Nanobody variants against a bacterial protein-tyrosine-phosphatase

The starting design was a 119-residue nanobody that met its target, a bacterial protein-tyrosine-phosphatase, with all three CDR loops and part of its framework. All structures and effects on binding described here were computed rather than measured.

Target sequence: MNILFVCSRNKRRSLTAETIYKNSASYTVRSAGTEPSARIKVTARLIDWAEVVFVMEKKHKQRMFENFQNELSNKEIVVLDIPDDFRYMDEELIEILQTSVDSYFRN

Starting nanobody sequence: QLQLQESGPGLVKPSETLSLTCTVSGGSVLVKYAIDGWIRQPPGKGLEWIGHINFLGDTYYEPSLENRVTISVDTSKNQFSLKLSSVTAADTAVYYCARDHLDKDLEHRGQGTLVTVSS

Here is the predicted structure of the unmutated complex.
């Protein structure tokens, strides 16, 4: 299962998600950001690679559709509603990410 | 004062392996809440991310380079390294090592070293 995690700058929330799932047996994961200043910016290639896209906030979904409407037309996009309140690898953030992702795939 | 310095050969033959080392002074490799990595700038183009290593020792690579790139750390020498195999002229670039302090939005970058792939 190819999963793309997206936040604004790809330094904290989405990079944490990529880190914790790096060695997963079930998922192959990558991360990107929506902002021009992002460490890794979202591209059409990343969207095409992804089978599921997890975005941290509704604004990330909106930003992606502004630039990639055609590439996203058939993609599963899930909004996690995780605010920008956590540093990279914050333990509470890790727990929230694991709970949210596990809950999504459990069904 | 944290400083990063690239070292390695400036000329590499096609099909061979490009090998660079970043020596860290004024700090340690594998710092919590930071990533250490490599970027490059081909002639007349923008900066391209190659990959990084985090404080847990996990490596992350640009997808188009993933099958040719290895980043490693030597904590005893306070260094991290880049190996890029099977090089072509398209790999000619100025290579920089860098540290991104993710929780401070701060990046330290070396001076850069030109690597030319040529016969």
């Amino acid at each position: 299962m190819n999963i793309l995690f997206v936040c604004s700058r790809n330094k904290r929330r989405s990079l944490t998600a990529e880190t914790i799932y790096k060695n997963s047996a079930s998922y192959t994961v990558r991360s990107a950001g929506t902002e021009p200043s992002a460490r890794i910016k979202v591209t059409a290639r990343l969207i095409d690679w992804a089978e599921v896209v997890f975005v941290m906030e509704k604004k990330h979904k909106q930003r992606m559709f502004e630039n990639f409407q055609n590439e996203l037309s058939n993609k599963e996009i899930v909004v996690l509603d995780i605010p920008d309140d956590f540093r990279y690898m914050d333990e509470e953030l890790i727990e929230i990410l694991q709970t949210s992702v596990d809950s999504y795939f459990r069904n | 004062q944290l400083q990063l310095q690239e070292s390695g050969p400036g000329l590499v033959k096609p099909s061979e392996t490009l090998s660079l080392t970043c020596t860290v002074s004024g700090g340690s490799v594998l710092v919590k809440y930071a990533i250490d990595g490599w970027i490059r700038q081909p002639p007349g183009k923008g900066l391209e991310w190659i990959g990084h290593i985090n404080f847990l020792g996990d490596t992350y690579y640009e997808p188009s380079l993933e099958n040719r790139v290895t980043i490693s750390v030597d904590t005893s020498k306070n260094q991290f390294s880049l190996k890029l195999s099977s090089v072509t002229a398209a790999d000619t670039a100025v290579y920089y090592c860098a540290r991104d302090h993710l929780d401070k939005d701060l990046e330290h970058r070396g001076q850069g070293t030109l690597v030319t792939v040529s016969s």

Numbering is sequential along each chain and follows no antibody scheme. In CDR1, Y33 lay against target R87 and hydrogen-bonded to it. In CDR2, H52 and N54 hydrogen-bonded to target R39 and Y88 respectively, F55 rested on target M89, and T59 made a backbone hydrogen bond with target K22. Binder Y60 covered target E18, T19 and K22 and hydrogen-bonded to T19. In CDR3, L102 sat against target K11, L15 and Y88, while salt bridges joined D100 to target K11 and D105 to target R9 and K11. Framework W49 and P63 touched target I40 and R30 respectively.

Each step made one or more swaps in the parent sequence, meaning the best nanobody up to that point, and was compared with it.

Step 1, Y33G/L56Q, came out behind in the prediction and was dropped. Glycine removed the ring and hydroxyl that had met target R87, while glutamine replaced a leucine that only grazed target M89. Loss of the tyrosine seemed the likelier cause, but the swaps were not separated and the variant could not be placed reliably.

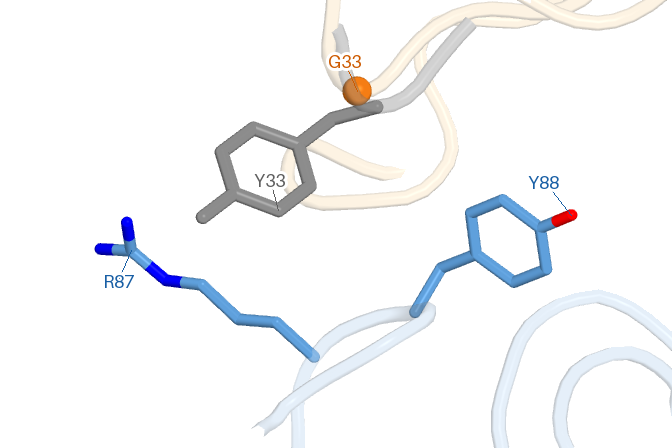
Binder swap Y33G near target R87 and Y88, with the old side chain gray, the new one orange and target residues blue. Dashes in these pictures mark polar contacts in a single prediction; only those that persist from model to model count as bonds in the text.

Step 2, D100E/H101D, came out far ahead in the prediction and became the parent sequence. E100 kept the salt bridge to target K11 and also lay against that lysine, plausibly through its extra methylene. Neither residue at binder position 101 made a lasting contact, though added negative charge may have suited this basic region. Elsewhere, binder K32 and D58 settled against target M89 and K22 respectively, while binder Y33 lost its packing with target R87, as did Y60 with target T19. Neither swap could be credited alone.

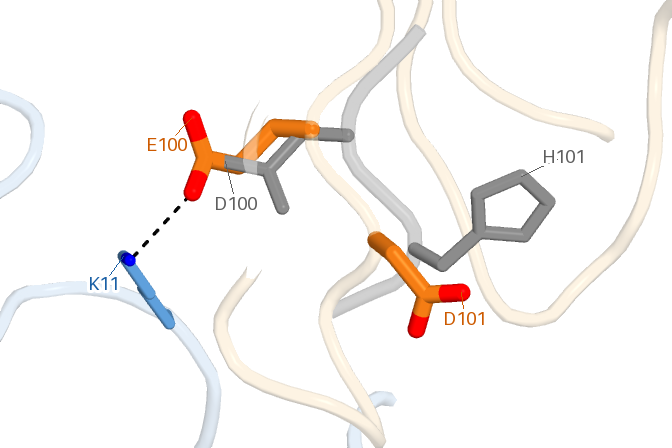
Binder swaps D100E/H101D with target K11.

In step 3, K104T fell far behind in the prediction and was not kept. Neither lysine nor threonine engaged the target steadily here, so the contacts did not explain the result.

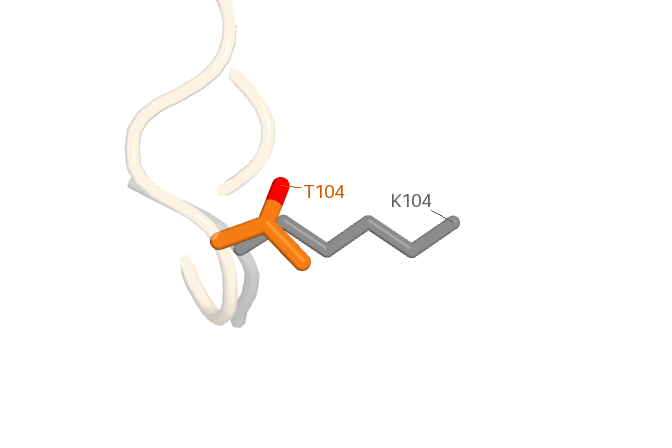
Binder swap K104T, with no target residue near enough to draw.

Step 4 combined V31S/K32L/D58T and finished far behind the parent sequence in the prediction. V31 had made no persistent contact, but K32 had leaned on target M89 and D58 on target K22. Disturbing either pairing may have mattered, although the variant's position was too uncertain to tell.

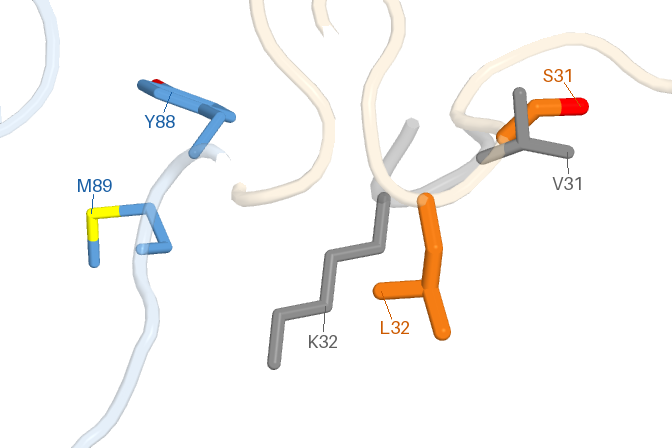
Binder swaps V31S/K32L, overlaid on the parent's pose, with target Y88 and M89.

Y60F, in step 5, came out ahead in the prediction and was carried forward. The tyrosine had been resting on target E18 and K22, and phenylalanine kept these contacts while restoring packing with target T19. Removing the hydroxyl may have let the ring sit more snugly on the helix. Binder E66 also gained a salt bridge to target R30.

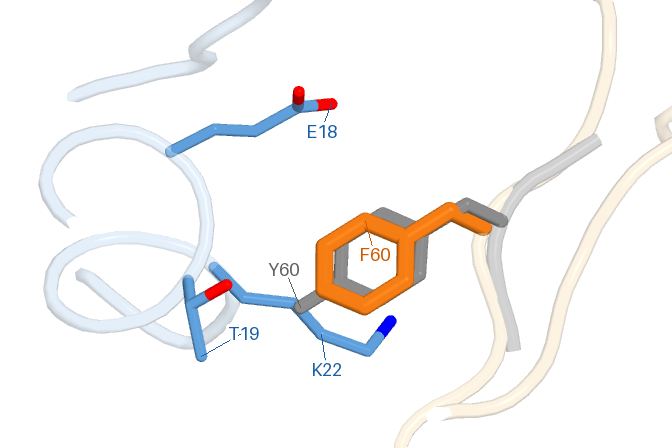
Binder swap Y60F with target E18, T19 and K22.

The prediction put step 6, K32L/F60W, far behind. Tryptophan still covered target E18, T19 and K22 and added a hydrogen bond to E18. However, L32 only brushed target Y88 and M89, where lysine had packed against M89, and binder D103 stopped packing against target R87. Either the larger ring or the loss of the lysine could have been responsible.

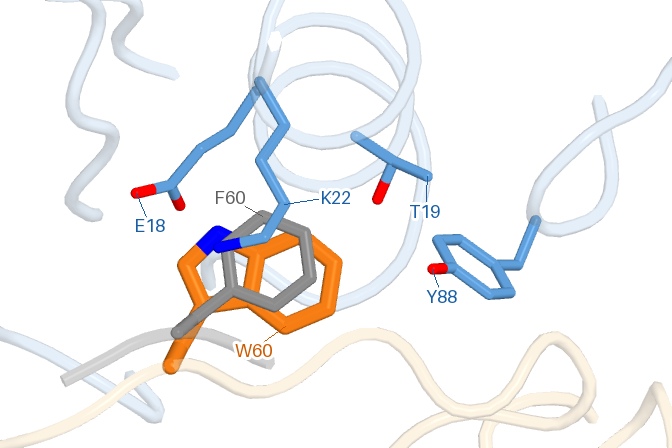
Binder swap F60W with target E18, T19, K22 and Y88.

Step 7, I35E/F60E/D103S, came out far behind in the prediction, with no dependable placement on the target. In the parent sequence, I35 had touched target R39, and D103 had packed and formed a salt bridge with target R87, besides making a backbone hydrogen bond with target R12. Serine could not supply that salt bridge, and an acid replacing the F60 ring may have been repelled by target E18.

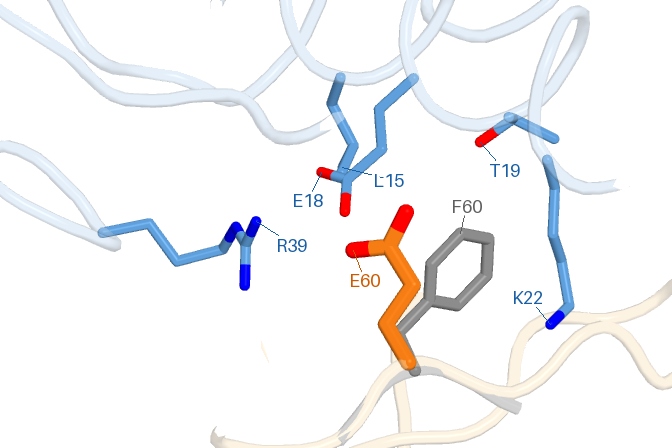
Binder swap F60E, overlaid on the parent's pose, with target L15, E18, T19, K22 and R39.

With H52E/D105W, step 8 landed far behind in the prediction. H52 had hydrogen-bonded to target R39, and D105 had paired with the positive charges of target R9 and K11. A bulky neutral ring was probably a poor substitute for that aspartate, but the new contacts were unresolved and H52E may have contributed.

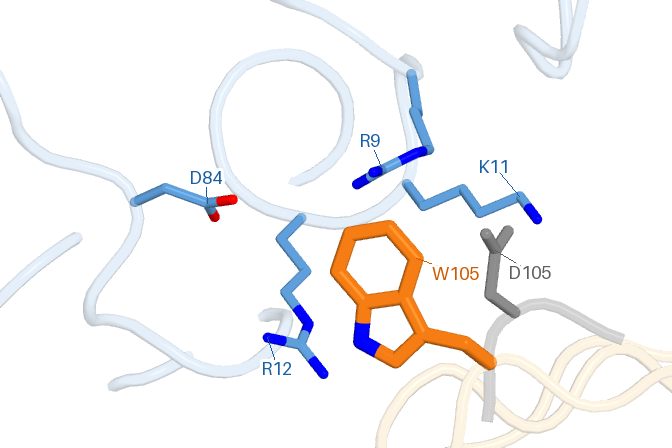
Binder swap D105W with target R9, K11, R12 and D84.

Step 9, T59Q/L102Q, trailed far behind in the prediction. Q59 preserved the backbone hydrogen bond with target K22. Q102 hydrogen-bonded to target R12 and the K11 backbone and still touched Y88, but it gave up leucine's packing against target K11 and L15. Other contacts shifted too, with binder Y33 engaging target R87 and binder H52 releasing target R39. The new polar contacts may not have repaid the lost nonpolar ones.

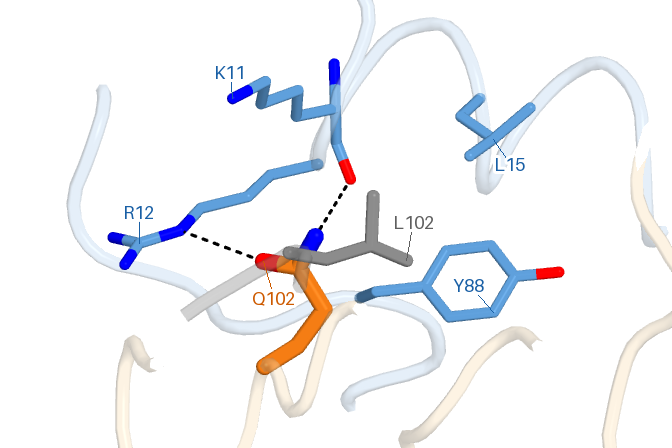
Binder swap L102Q with target K11, R12, L15 and Y88.

N54S/D58T/F60M, in step 10, also came out far behind in the prediction. The shorter S54 lost the hydrogen bond to target Y88, and T58 touched target T19 and K22 but offered the lysine no opposite charge. M60 kept the ring's partners and reached target L15 as well. Among other shifts, binder T59 lost its backbone bond with target K22. Touching more of the helix was thus not enough to rescue this combination.

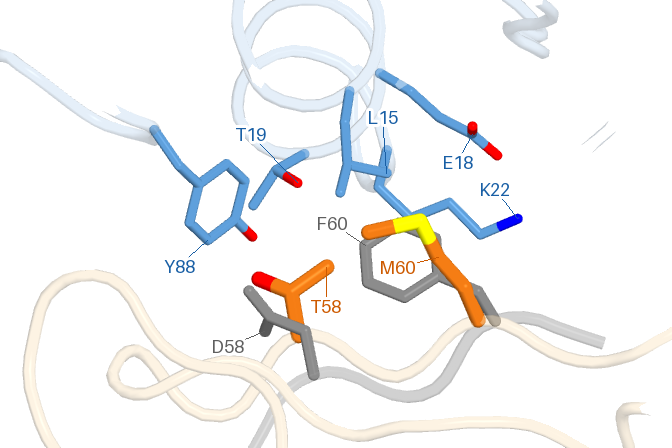
Binder swaps D58T/F60M with target L15, E18, T19, K22 and Y88.

Step 11, D103T, came out behind in the prediction. Threonine retained neither the salt bridge and packing with target R87 nor the backbone hydrogen bond with target R12, and binder E66 parted from target R30. As a single swap, it suggested that the carboxylate facing R87 helped hold this part of CDR3 in place.

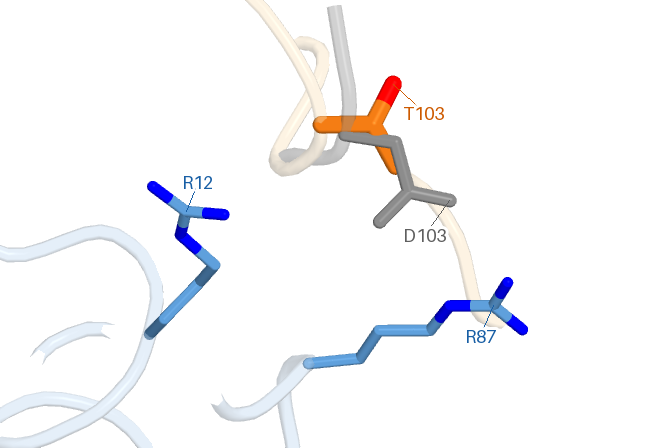
Binder swap D103T with target R12 and R87.

In step 12, the prediction placed N54Q/L56H/F60Y far behind. The swaps lengthened the amide that had bonded to target Y88, replaced a leucine at the edge of target M89, and returned the hydroxyl to the ring on the target helix. No trustworthy arrangement of the complex emerged to show which mattered most.

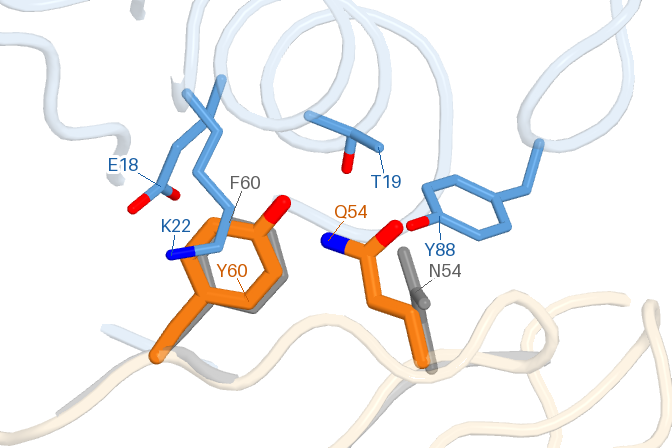
Binder swaps N54Q/F60Y, overlaid on the parent's pose, with target E18, T19, K22 and Y88.

Step 13, I35D/L106Y, ended far behind in the prediction, leaving the step 5 design as the parent sequence. I35 had rested on target R39, whereas L106 had no regular partner, and the variant's placement was uncertain. Together with step 7, this hinted that binder position 35 disfavored an acid despite the nearby arginine, though neither step isolated it.

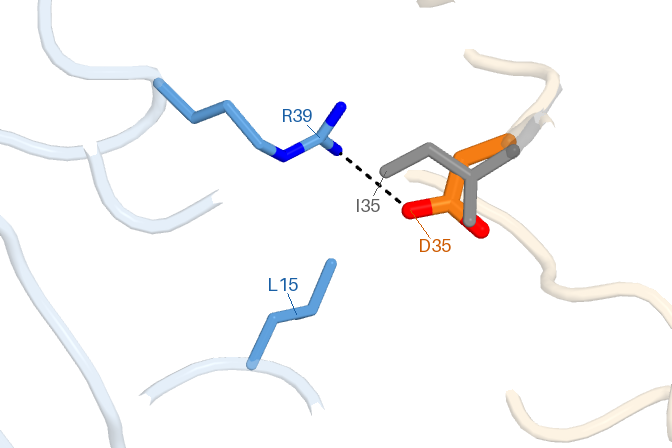
Binder swap I35D with target L15 and R39.

Step 14, F55Y/K104T/L106Q, came out ahead in the prediction and became the parent sequence. Y55 lay on target Y88 and M89 as phenylalanine had, and Q106 made no stable contact. Binder T104 and D101 gained backbone hydrogen bonds with target K11, and Y33 again packed against target R87. Lost were the contacts of binder K32 with target M89 and binder E66 with target R30, along with the backbone bond between L102 and target R12. Since K104T alone had fallen far behind in step 3, its effect apparently depended on the surrounding sequence.

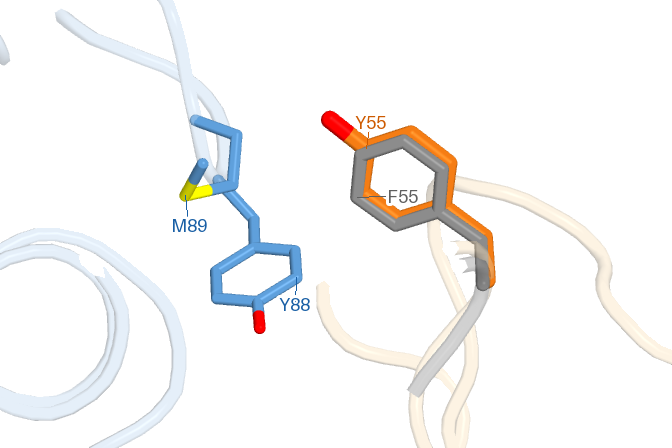
Binder swap F55Y with target Y88 and M89.

F60Y put step 15 far behind in the prediction. Tyrosine stayed on target E18 and K22 but lost the packing with T19. This mirrored step 5 and strengthened the inference that the hydroxyl hindered the ring's fit.

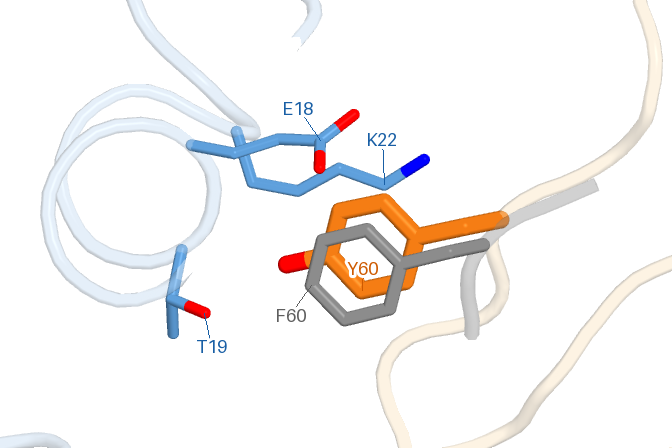
Binder swap F60Y with target E18, T19 and K22.

Step 16, Y33F/L102M, came out far behind in the prediction and gave no reliable model of the complex. It removed the hydroxyl from the ring beside target R87 and put a flexible, unbranched chain where leucine had met target K11, L15 and Y88. Both swaps were chemically mild, suggesting that one or both sites had narrow requirements.

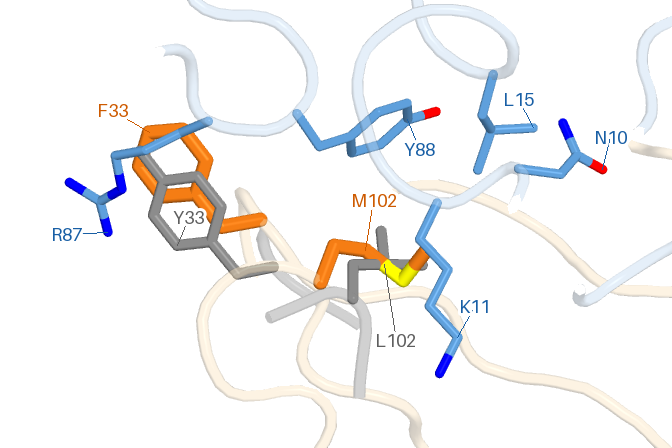
Binder swaps Y33F/L102M with target N10, K11, L15, R87 and Y88.

The best design overall was that of step 14, which carried F55Y/Y60F/D100E/H101D/K104T/L106Q. It came out far ahead of the start in the prediction, with a confidently modelled interface.

Final nanobody sequence: QLQLQESGPGLVKPSETLSLTCTVSGGSVLVKYAIDGWIRQPPGKGLEWIGHINYLGDTFYEPSLENRVTISVDTSKNQFSLKLSSVTAADTAVYYCAREDLDTDQEHRGQGTLVTVSS

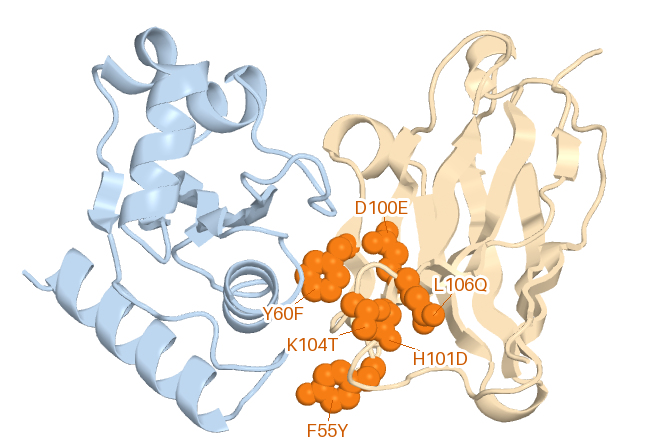
The whole final complex, with the target pale blue, the binder pale orange and side chains that differ from the start as orange spheres.

Against this target, the predictions favored an acidic CDR3 facing the basic loops, with binder D105 pairing with target R9 and K11, and binder D103 with target R87. Binder D101 and T104 added backbone hydrogen bonds with target K11, while L102 supplied a branched nonpolar side chain against target K11, L15 and Y88. Binder E100 arrived with a large predicted gain but was not among the final contacts.

In CDR2, they favored phenylalanine at 60 over target E18, T19 and K22, asparagine at 54 bonding to target Y88, and an aromatic ring at 55 on target Y88 and M89, with D58 and T59 beside target K22. Binder Y33, W49 and P63 completed the interface at target R87, I40 and R30 respectively.

Single swaps argued against tyrosine at binder position 60, threonine at 103, and K104T without its accompanying changes. Combined swaps argued more tentatively against acids at 35 or 60 and against replacing Y33, N54, L102 or D105. An added hydrogen bond or a wider contact did not by itself assure better predicted binding.